User: The target is a bacterial isoprenyl transferase.

Target sequence: MEKIDKKAIPHHIAIIMDGNRRWADKRDLDANKGHEEGARNLDRIVERCKELGVKNLTVYTLSTENWRKRTTKEVAGIFDLLLRIVKEKKEDYEKEGIKLFVLGNFQAFPRRVARAISEMLKIVLKNERIKVNLALNYGGRDEIVRAIKEIIKEGVPADKVNEELVSKHLYTNGQPDPDLIIRTGGEVRLSNFLLWQLSYSELYFTDTLWPDFGPKELDRAILEYQRRQRRFGK

Starting binder: SEALKREALERLEEVAAAVKRGASIDEIEELLIAFARVWSKVKDPDVKAAMDDLAEYIREDVSDPNVYELLIYYFLYGPD

This is the structural model for those sequences.
Amino acid sequence: MEKIDKKAIPHHIAIIMDGNRRWADKRDLDANKGHEEGARNLDRIVERCKELGVKNLTVYTLSTENWRKRTTKEVAGIFDLLLRIVKEKKEDYEKEGIKLFVLGNFQAFPRRVARAISEMLKIVLKNERIKVNLALNYGGRDEIVRAIKEIIKEGVPADKVNEELVSKHLYTNGQPDPDLIIRTGGEVRLSNFLLWQLSYSELYFTDTLWPDFGPKELDRAILEYQRRQRRFGK
Amino acid sequence: SEALKREALERLEEVAAAVKRGASIDEIEELLIAFARVWSKVKDPDVKAAMDDLAEYIREDVSDPNVYELLIYYFLYGPD
């Protein structure tokens, strides 16, 4: 089995975490059991990223894709899960060197939920190991529109608008673009994720459902990334 | 009580009207909190039926997922 080259680790990995509902359905479980298992799997993936030296991890957690298909119970359970994670995990993230960011308009969430997220984001780290971006109520098109509105409001003349100025107005300002984008769950599409930032990313799609996408599956994705980065000379 | 039931239906109609005119998420949330306070006291089947009708309208006819998610949250968890 080919071993991961520690000298060629992707600096920033982004993941579309799809398949929680289908994972639960296959087991005759409520959809929120799939979301809970997906959250536990994220902890395993963050730990593996830290072990490998990945510096930035972005995860698409509350996509608006298919929101009309969510049942009342599923919507409520997602917010309850977010509140529990914030309450139970904030000290653990601090101790583990995890700096959290949010991509998206989480302030549109119910006030109790938005407040809890805001408090979690204020935690100051002594020794940062990894930056983790949570895409919550995020859309790539909305992000670009927001950036354009801010640039216009600042009165920037057209000849001063360039790619770097746009990038500075995105939620990801101050972080490098993803080297590798992974989507679990079998679909081959980006679903409005990081539309600006992914322009040069390697794309990795797998049929594996998110709760089953553990450290070994991440290693396979990184090995494929490294294989693509190596160019065979003649 | 019949007075609480009437107030709950009036508050819910205020939510519906705000949604239909495209009010801000903050205004819709304030109205939902006010409704949820009365709903927590009354729990009347006619109010519940009206709540279900509004949820379906939003699911089918409103494009902003934040409106739907707020409504579901306050219907289930109340004002707190």

All structures and effects discussed here are model predictions, untested by experiment.

What happens in the first step, with S63Y and Y68M in the binder?

Expert: Binder S63, in a loop, only grazes target W67 and R68, while Y68 on helix 4 rests against W67. The pair is predicted to be strongly deleterious, so the starting design stays. The variant cannot be placed reliably on the target. Losing aromatic packing may matter, but neither substitution is tested alone.

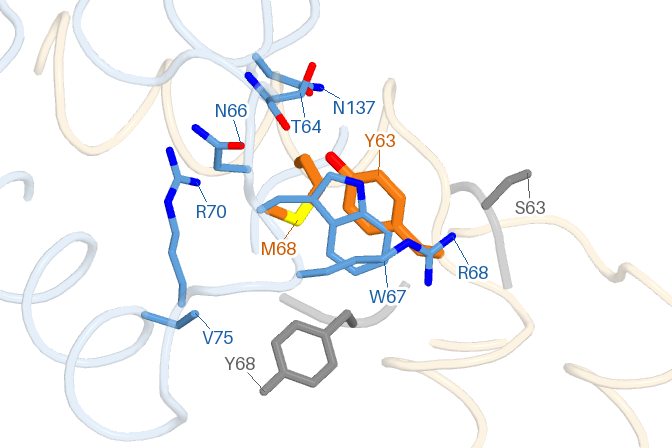
S63Y and Y68M overlaid on the earlier pose near target W67 and R68, with old side chains gray, new ones orange and target residues blue. Only one of the repeated predictions is pictured each time, with dashes for its possible hydrogen bonds; the text counts only contacts that most of the models share.

User: What about R59I?

Expert: Binder R59, on helix 3, lies against target R68 and forms hydrogen bonds involving both backbones. Isoleucine is expected to hurt greatly and is dropped. No dependable pose emerges, perhaps because a short, branched side chain lacks arginine's reach and hydrogen bonding.

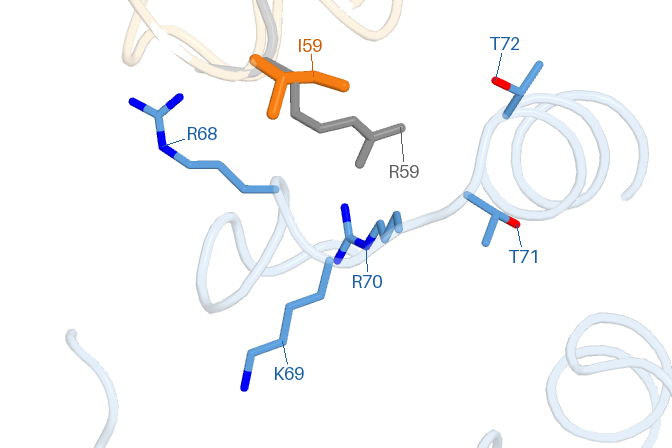
R59I overlaid on the earlier pose beside target R68.

User: And I72A?

Expert: Binder I72, on helix 4, meets target T72 and V75. Alanine brings a large predicted gain, making this the best design so far. It keeps both contacts, while binder Y68 gains packing and a backbone hydrogen bond with target T72, and binder L76 reaches target K73. Less bulk probably lets the helix settle closer.

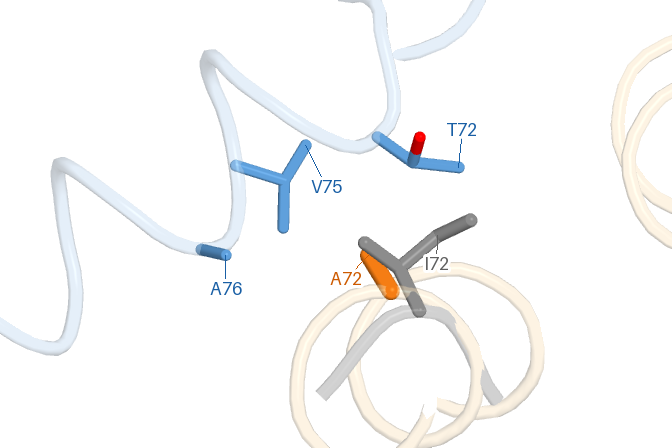
I72A facing target T72, V75 and A76.

User: How do E69F, A72T and Y73W fare on that background?

Expert: Along helix 4, E69 touches target V75 and F79, A72 meets target T72 and V75, and Y73 covers target F79, P110 and V113. The combination is predicted to be neutral and is not kept. Tryptophan adds target D80 and L83, and threonine adds target A76, but binder P65 and Y74 lose contacts. Gains and losses may cancel.

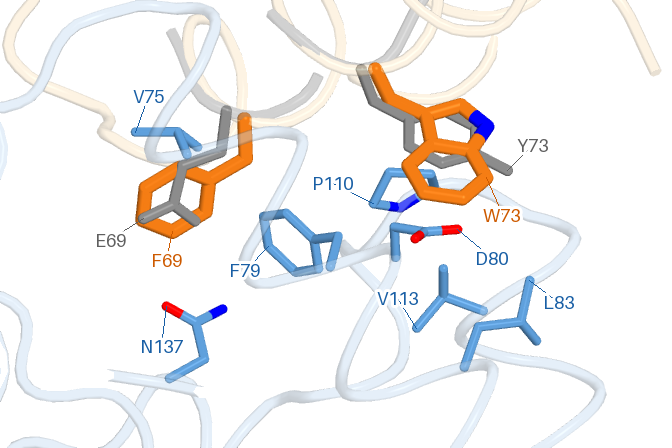
Y73W and E69F near target V75, F79, L83 and P110.

User: What does Y73Q do alone?

Expert: It removes the ring lying against target F79, P110 and V113. This is predicted to destabilize the complex severely, so tyrosine stays. The pose becomes uncertain, but polar, flexible glutamine is plausibly a poor match for that hydrophobic patch.

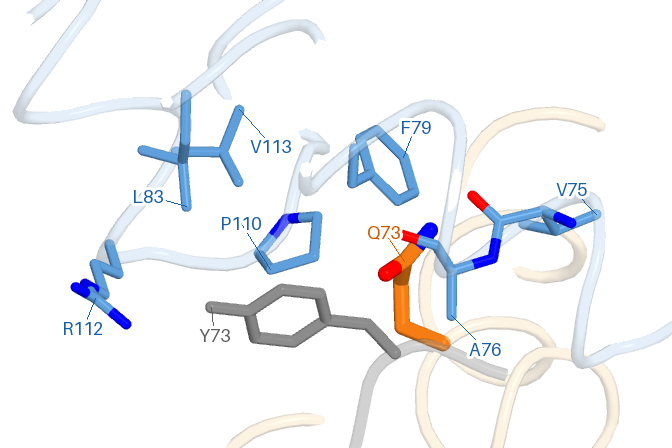
Y73Q overlaid on the earlier pose near target F79, P110 and V113.

User: What about I58V with E69Y?

Expert: Binder I58, on helix 3, skims target W67 and R68, and E69 sits against target V75 and F79. The pair is expected to enhance affinity and carries forward. Valine remains peripheral, whereas tyrosine adds packing with target W67 and F109 and a hydrogen bond to the backbone of target S63. A ring probably suits these nonpolar surroundings better than a charge, though its contribution is not isolated.

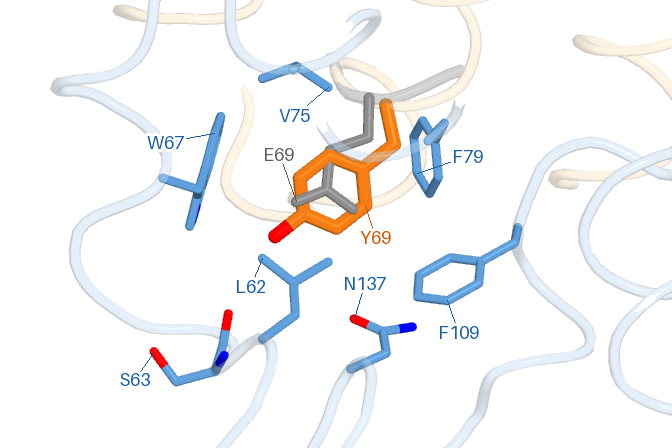
E69Y among target S63, W67, F79 and F109.

User: And E30I, R59M and E60Q?

Expert: Binder E30, on helix 2, forms a salt bridge with target R111. Binder R59 hydrogen-bonds to target R68, which E60 only brushes. The result is a predicted loss, and none is kept. Isoleucine gives up the salt bridge, and methionine retains packing but loses the bond to R68's backbone. Either missing polar interaction could be responsible.

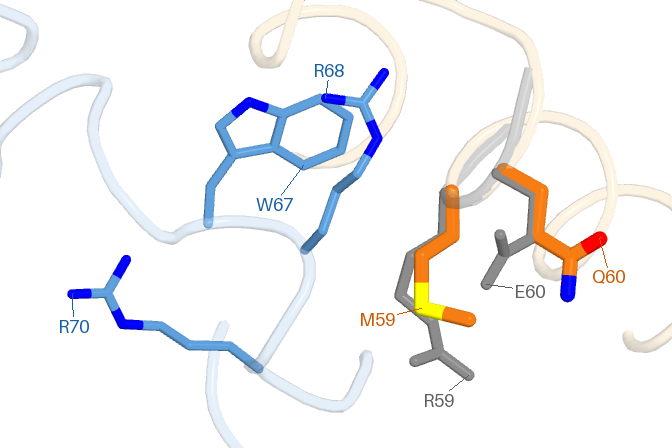
R59M and E60Q beside target W67 and R68.

User: What follows from A55L, R59D and Y73V?

Expert: Binder A55, on helix 3, hardly reaches target T72, while R59 holds target R68 and Y73 covers the target's F79 patch. This step is expected to reduce affinity sharply and is discarded. Leucine gains packing against target T72, but aspartate keeps only its backbone hydrogen bond to R68, and valine loses target V113. Shortening residues 59 and 73 likely outweighs the added contact.

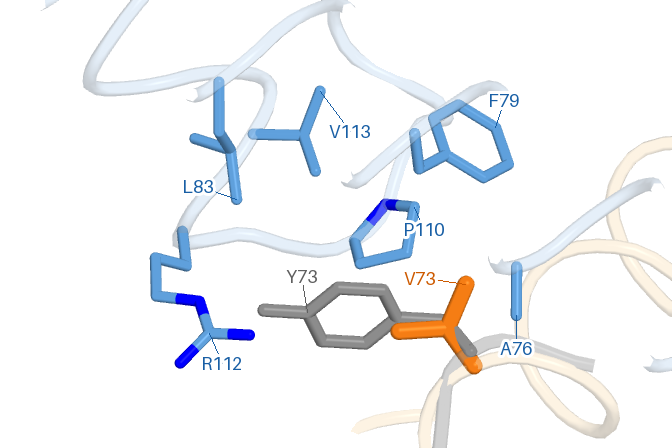
Y73V opposite target F79, P110 and V113.

User: How about P65L and Y69W?

Expert: Binder P65, on helix 4, leans on target W67. Binder Y69 contacts target W67, V75, F79, F109 and the S63 backbone. The pair is predicted to be deleterious and is set aside. Leucine adds target T64, and tryptophan bonds to target N137 but loses S63 and W67. The larger ring may fit less well, although replacing proline could also cost something.

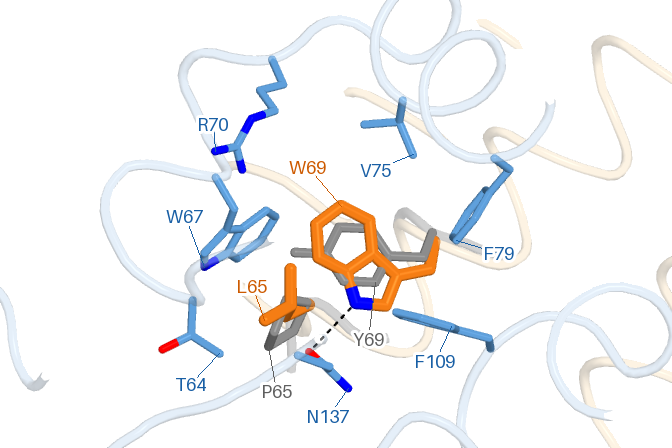
Y69W and P65L near target T64, W67 and N137.

User: What about E30D, I33E and Y69I?

Expert: On helix 2, E30 pairs with target R111 and I33 now scarcely touches it, while binder Y69 lies among the target's aromatic residues. These substitutions are expected to hurt and are not adopted. Binder D26, D30 and E33 all form salt bridges with R111, but isoleucine loses target S63, V75 and F109. Extra charge pairing apparently cannot make up for the missing tyrosine.

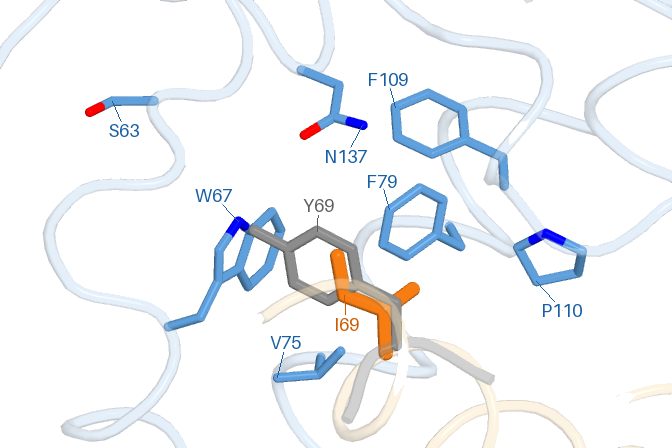
Y69I among target W67, V75, F79 and F109.

User: And K20E with S63P?

Expert: Binder K20, on helix 1, has no lasting target contact, and binder S63 just skirts target W67 and R68. Predicted affinity is essentially unchanged, so the best design so far stands. Both new residues stay marginal, which may explain this, although binder E60 gains a backbone hydrogen bond to R68.

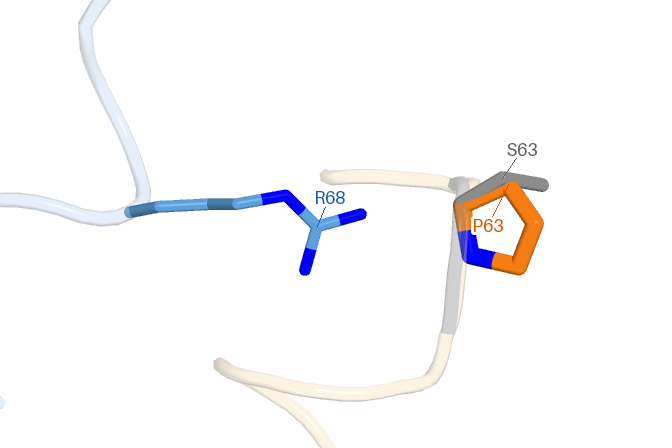
S63P beside target R68.

User: What does N66Y do?

Expert: Binder N66, on helix 4, touches target A108 and hydrogen-bonds to target N137. Tyrosine is predicted to destabilize the complex, so asparagine stays. The ring keeps both interactions and adds target N105 and F109, while binder E30 loses packing against target R111. These mostly richer contacts do not readily explain the result.

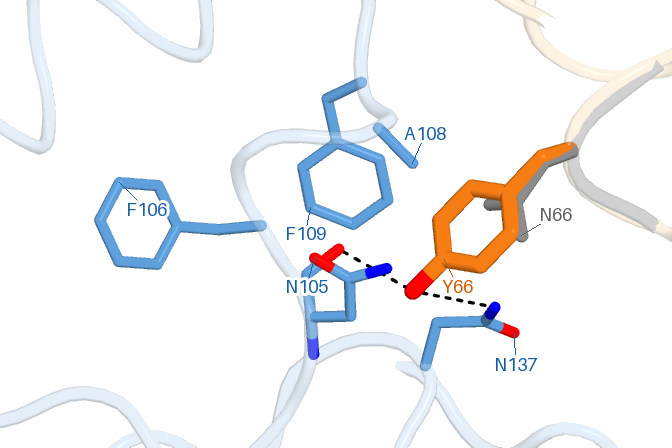
N66Y near target N105, A108, F109 and N137.

User: How do I25L, D61N and L76I fare?

Expert: Binder I25 on helix 2 and D61 on helix 3 lightly touch target A108 and R68, respectively. L76, on helix 4, rests on target A76. The set is predicted to be beneficial and becomes the best design so far. Binder L25 now packs against A108 and I76 keeps A76. Binder D26 gains a salt bridge to target R111, and binder Y77 bonds to the A76 backbone. Small shifts in fit may add up, but no single substitution can be credited.

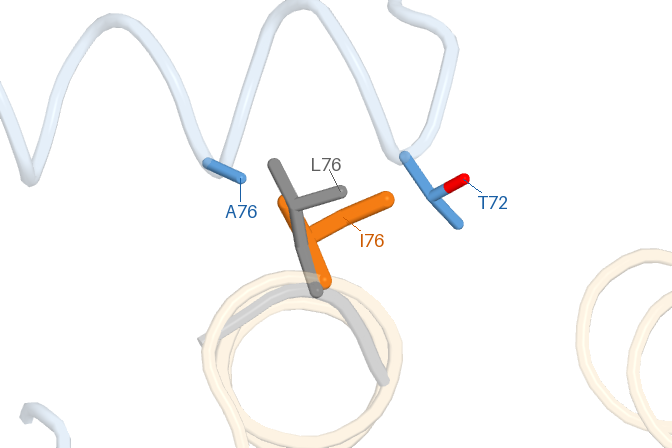
L76I beside target T72 and A76.

User: What about R37Y and Y77L?

Expert: Binder R37, on helix 2, makes no persistent target contact. Y77, on helix 4, lies against target A76 and D80 and bonds to the A76 backbone. The pair is expected to help, and both carry forward. Leucine keeps the packing without the bond, while binder E29, Y68 and I76 gain contacts with target P110, T71 and T72, respectively. The binder may sit more snugly, through either substitution.

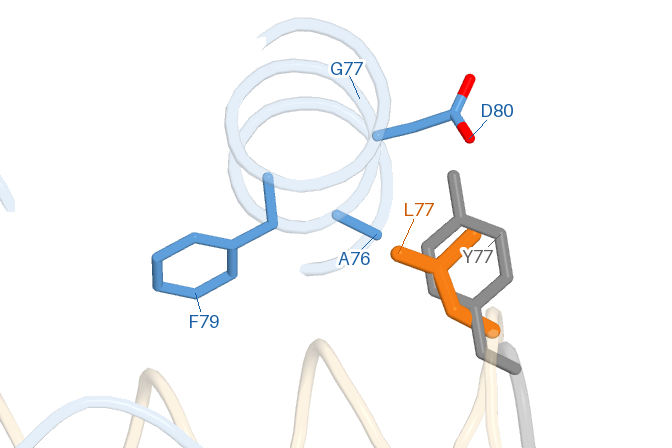
Y77L against target A76 and D80.

User: And D64E with I76R?

Expert: Binder D64, in a loop, grazes target W67, and I76 spans target T72, K73 and A76. This is a predicted loss, so neither is kept. Glutamate remains peripheral. Arginine forms a salt bridge with target D80 but leaves T72 and K73, and binder L77 loses its packing. The charge pair probably fails to repay that disruption.

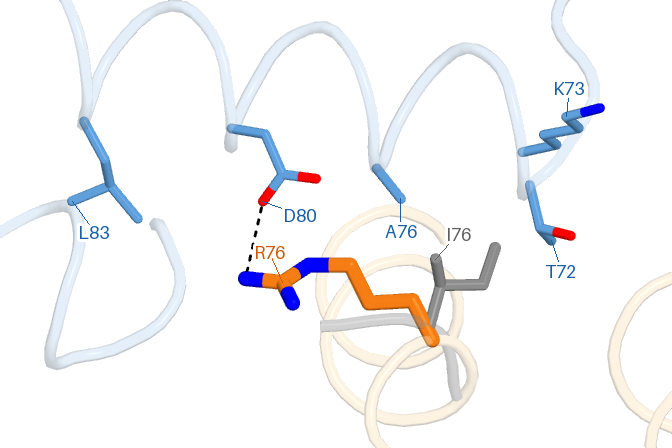
I76R near target T72, K73, A76 and D80.

User: What happens with A72Q?

Expert: Binder A72 nestles against target T72 and V75. Glutamine is expected to reduce affinity greatly, so alanine stays. It hydrogen-bonds to target T72, but binder Y68 loses its hold on target T71 and T72. As with isoleucine, the bulk probably props the helix away.

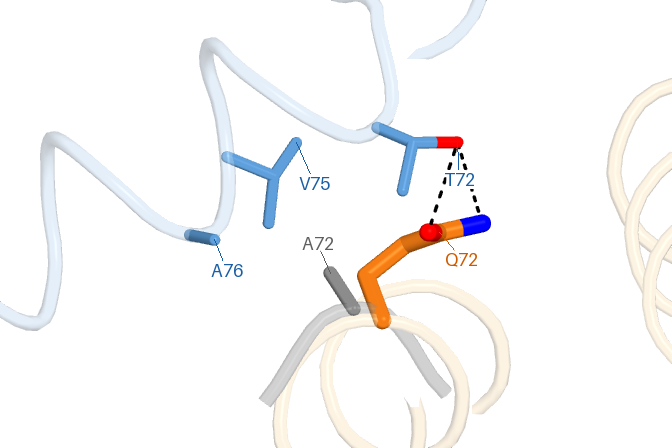
A72Q facing target T72 and V75.

User: And I76Y?

Expert: Binder I76 lies across target T72, K73 and A76. Tyrosine is predicted to be neutral, and isoleucine is retained. The ring covers the same residues, suggesting that this position accepts more bulk if the packing survives.

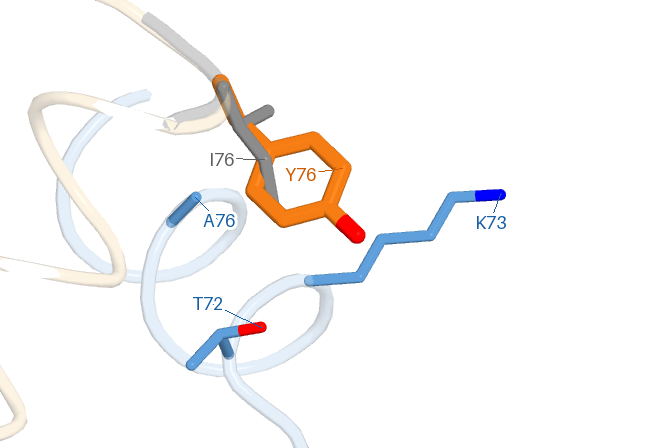
I76Y against target T72, K73 and A76.

User: Which design is best overall, and what does this target want from a binder?

Expert: The best carries I25L, R37Y, I58V, D61N, E69Y, I72A, L76I and Y77L. It shows a large predicted gain over the start, with a confidently modelled interface.

Its sequence: SEALKREALERLEEVAAAVKRGASLDEIEELLIAFAYVWSKVKDPDVKAAMDDLAEYVRENVSDPNVYYLLAYYFILGPD

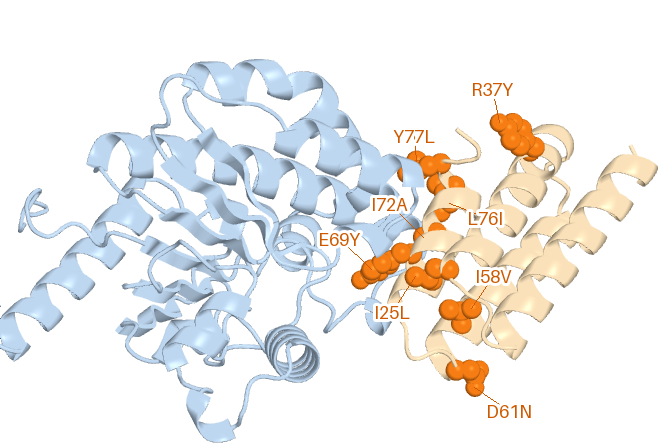
The final complex, with the target pale blue, the binder pale orange and side chains that differ from the start as orange spheres.

The predictions favor a closely seated helix 4 with a small residue at binder position 72. Alanine does best, threonine is tolerated in one combination, and isoleucine and glutamine fare much worse. Around it, they favor Y68 against target W67 and T72, Y69 among target W67, V75, F79 and F109, and an aromatic ring at 73 over target F79, P110 and V113. Hydrophobic side chains at binder 76 and 77 suit the surface around target A76, and asparagine is preferred to tyrosine at binder 66.

Polar contacts flank this core: binder R59 engages the backbone of target R68, and acidic binder residues 26, 29 and 30 pair with target R111.

The predictions argue against replacing binder R59, enlarging 72, removing the ring at 73 or trading packing at 76 for a salt bridge. Additional contacts alone do not ensure a predicted gain.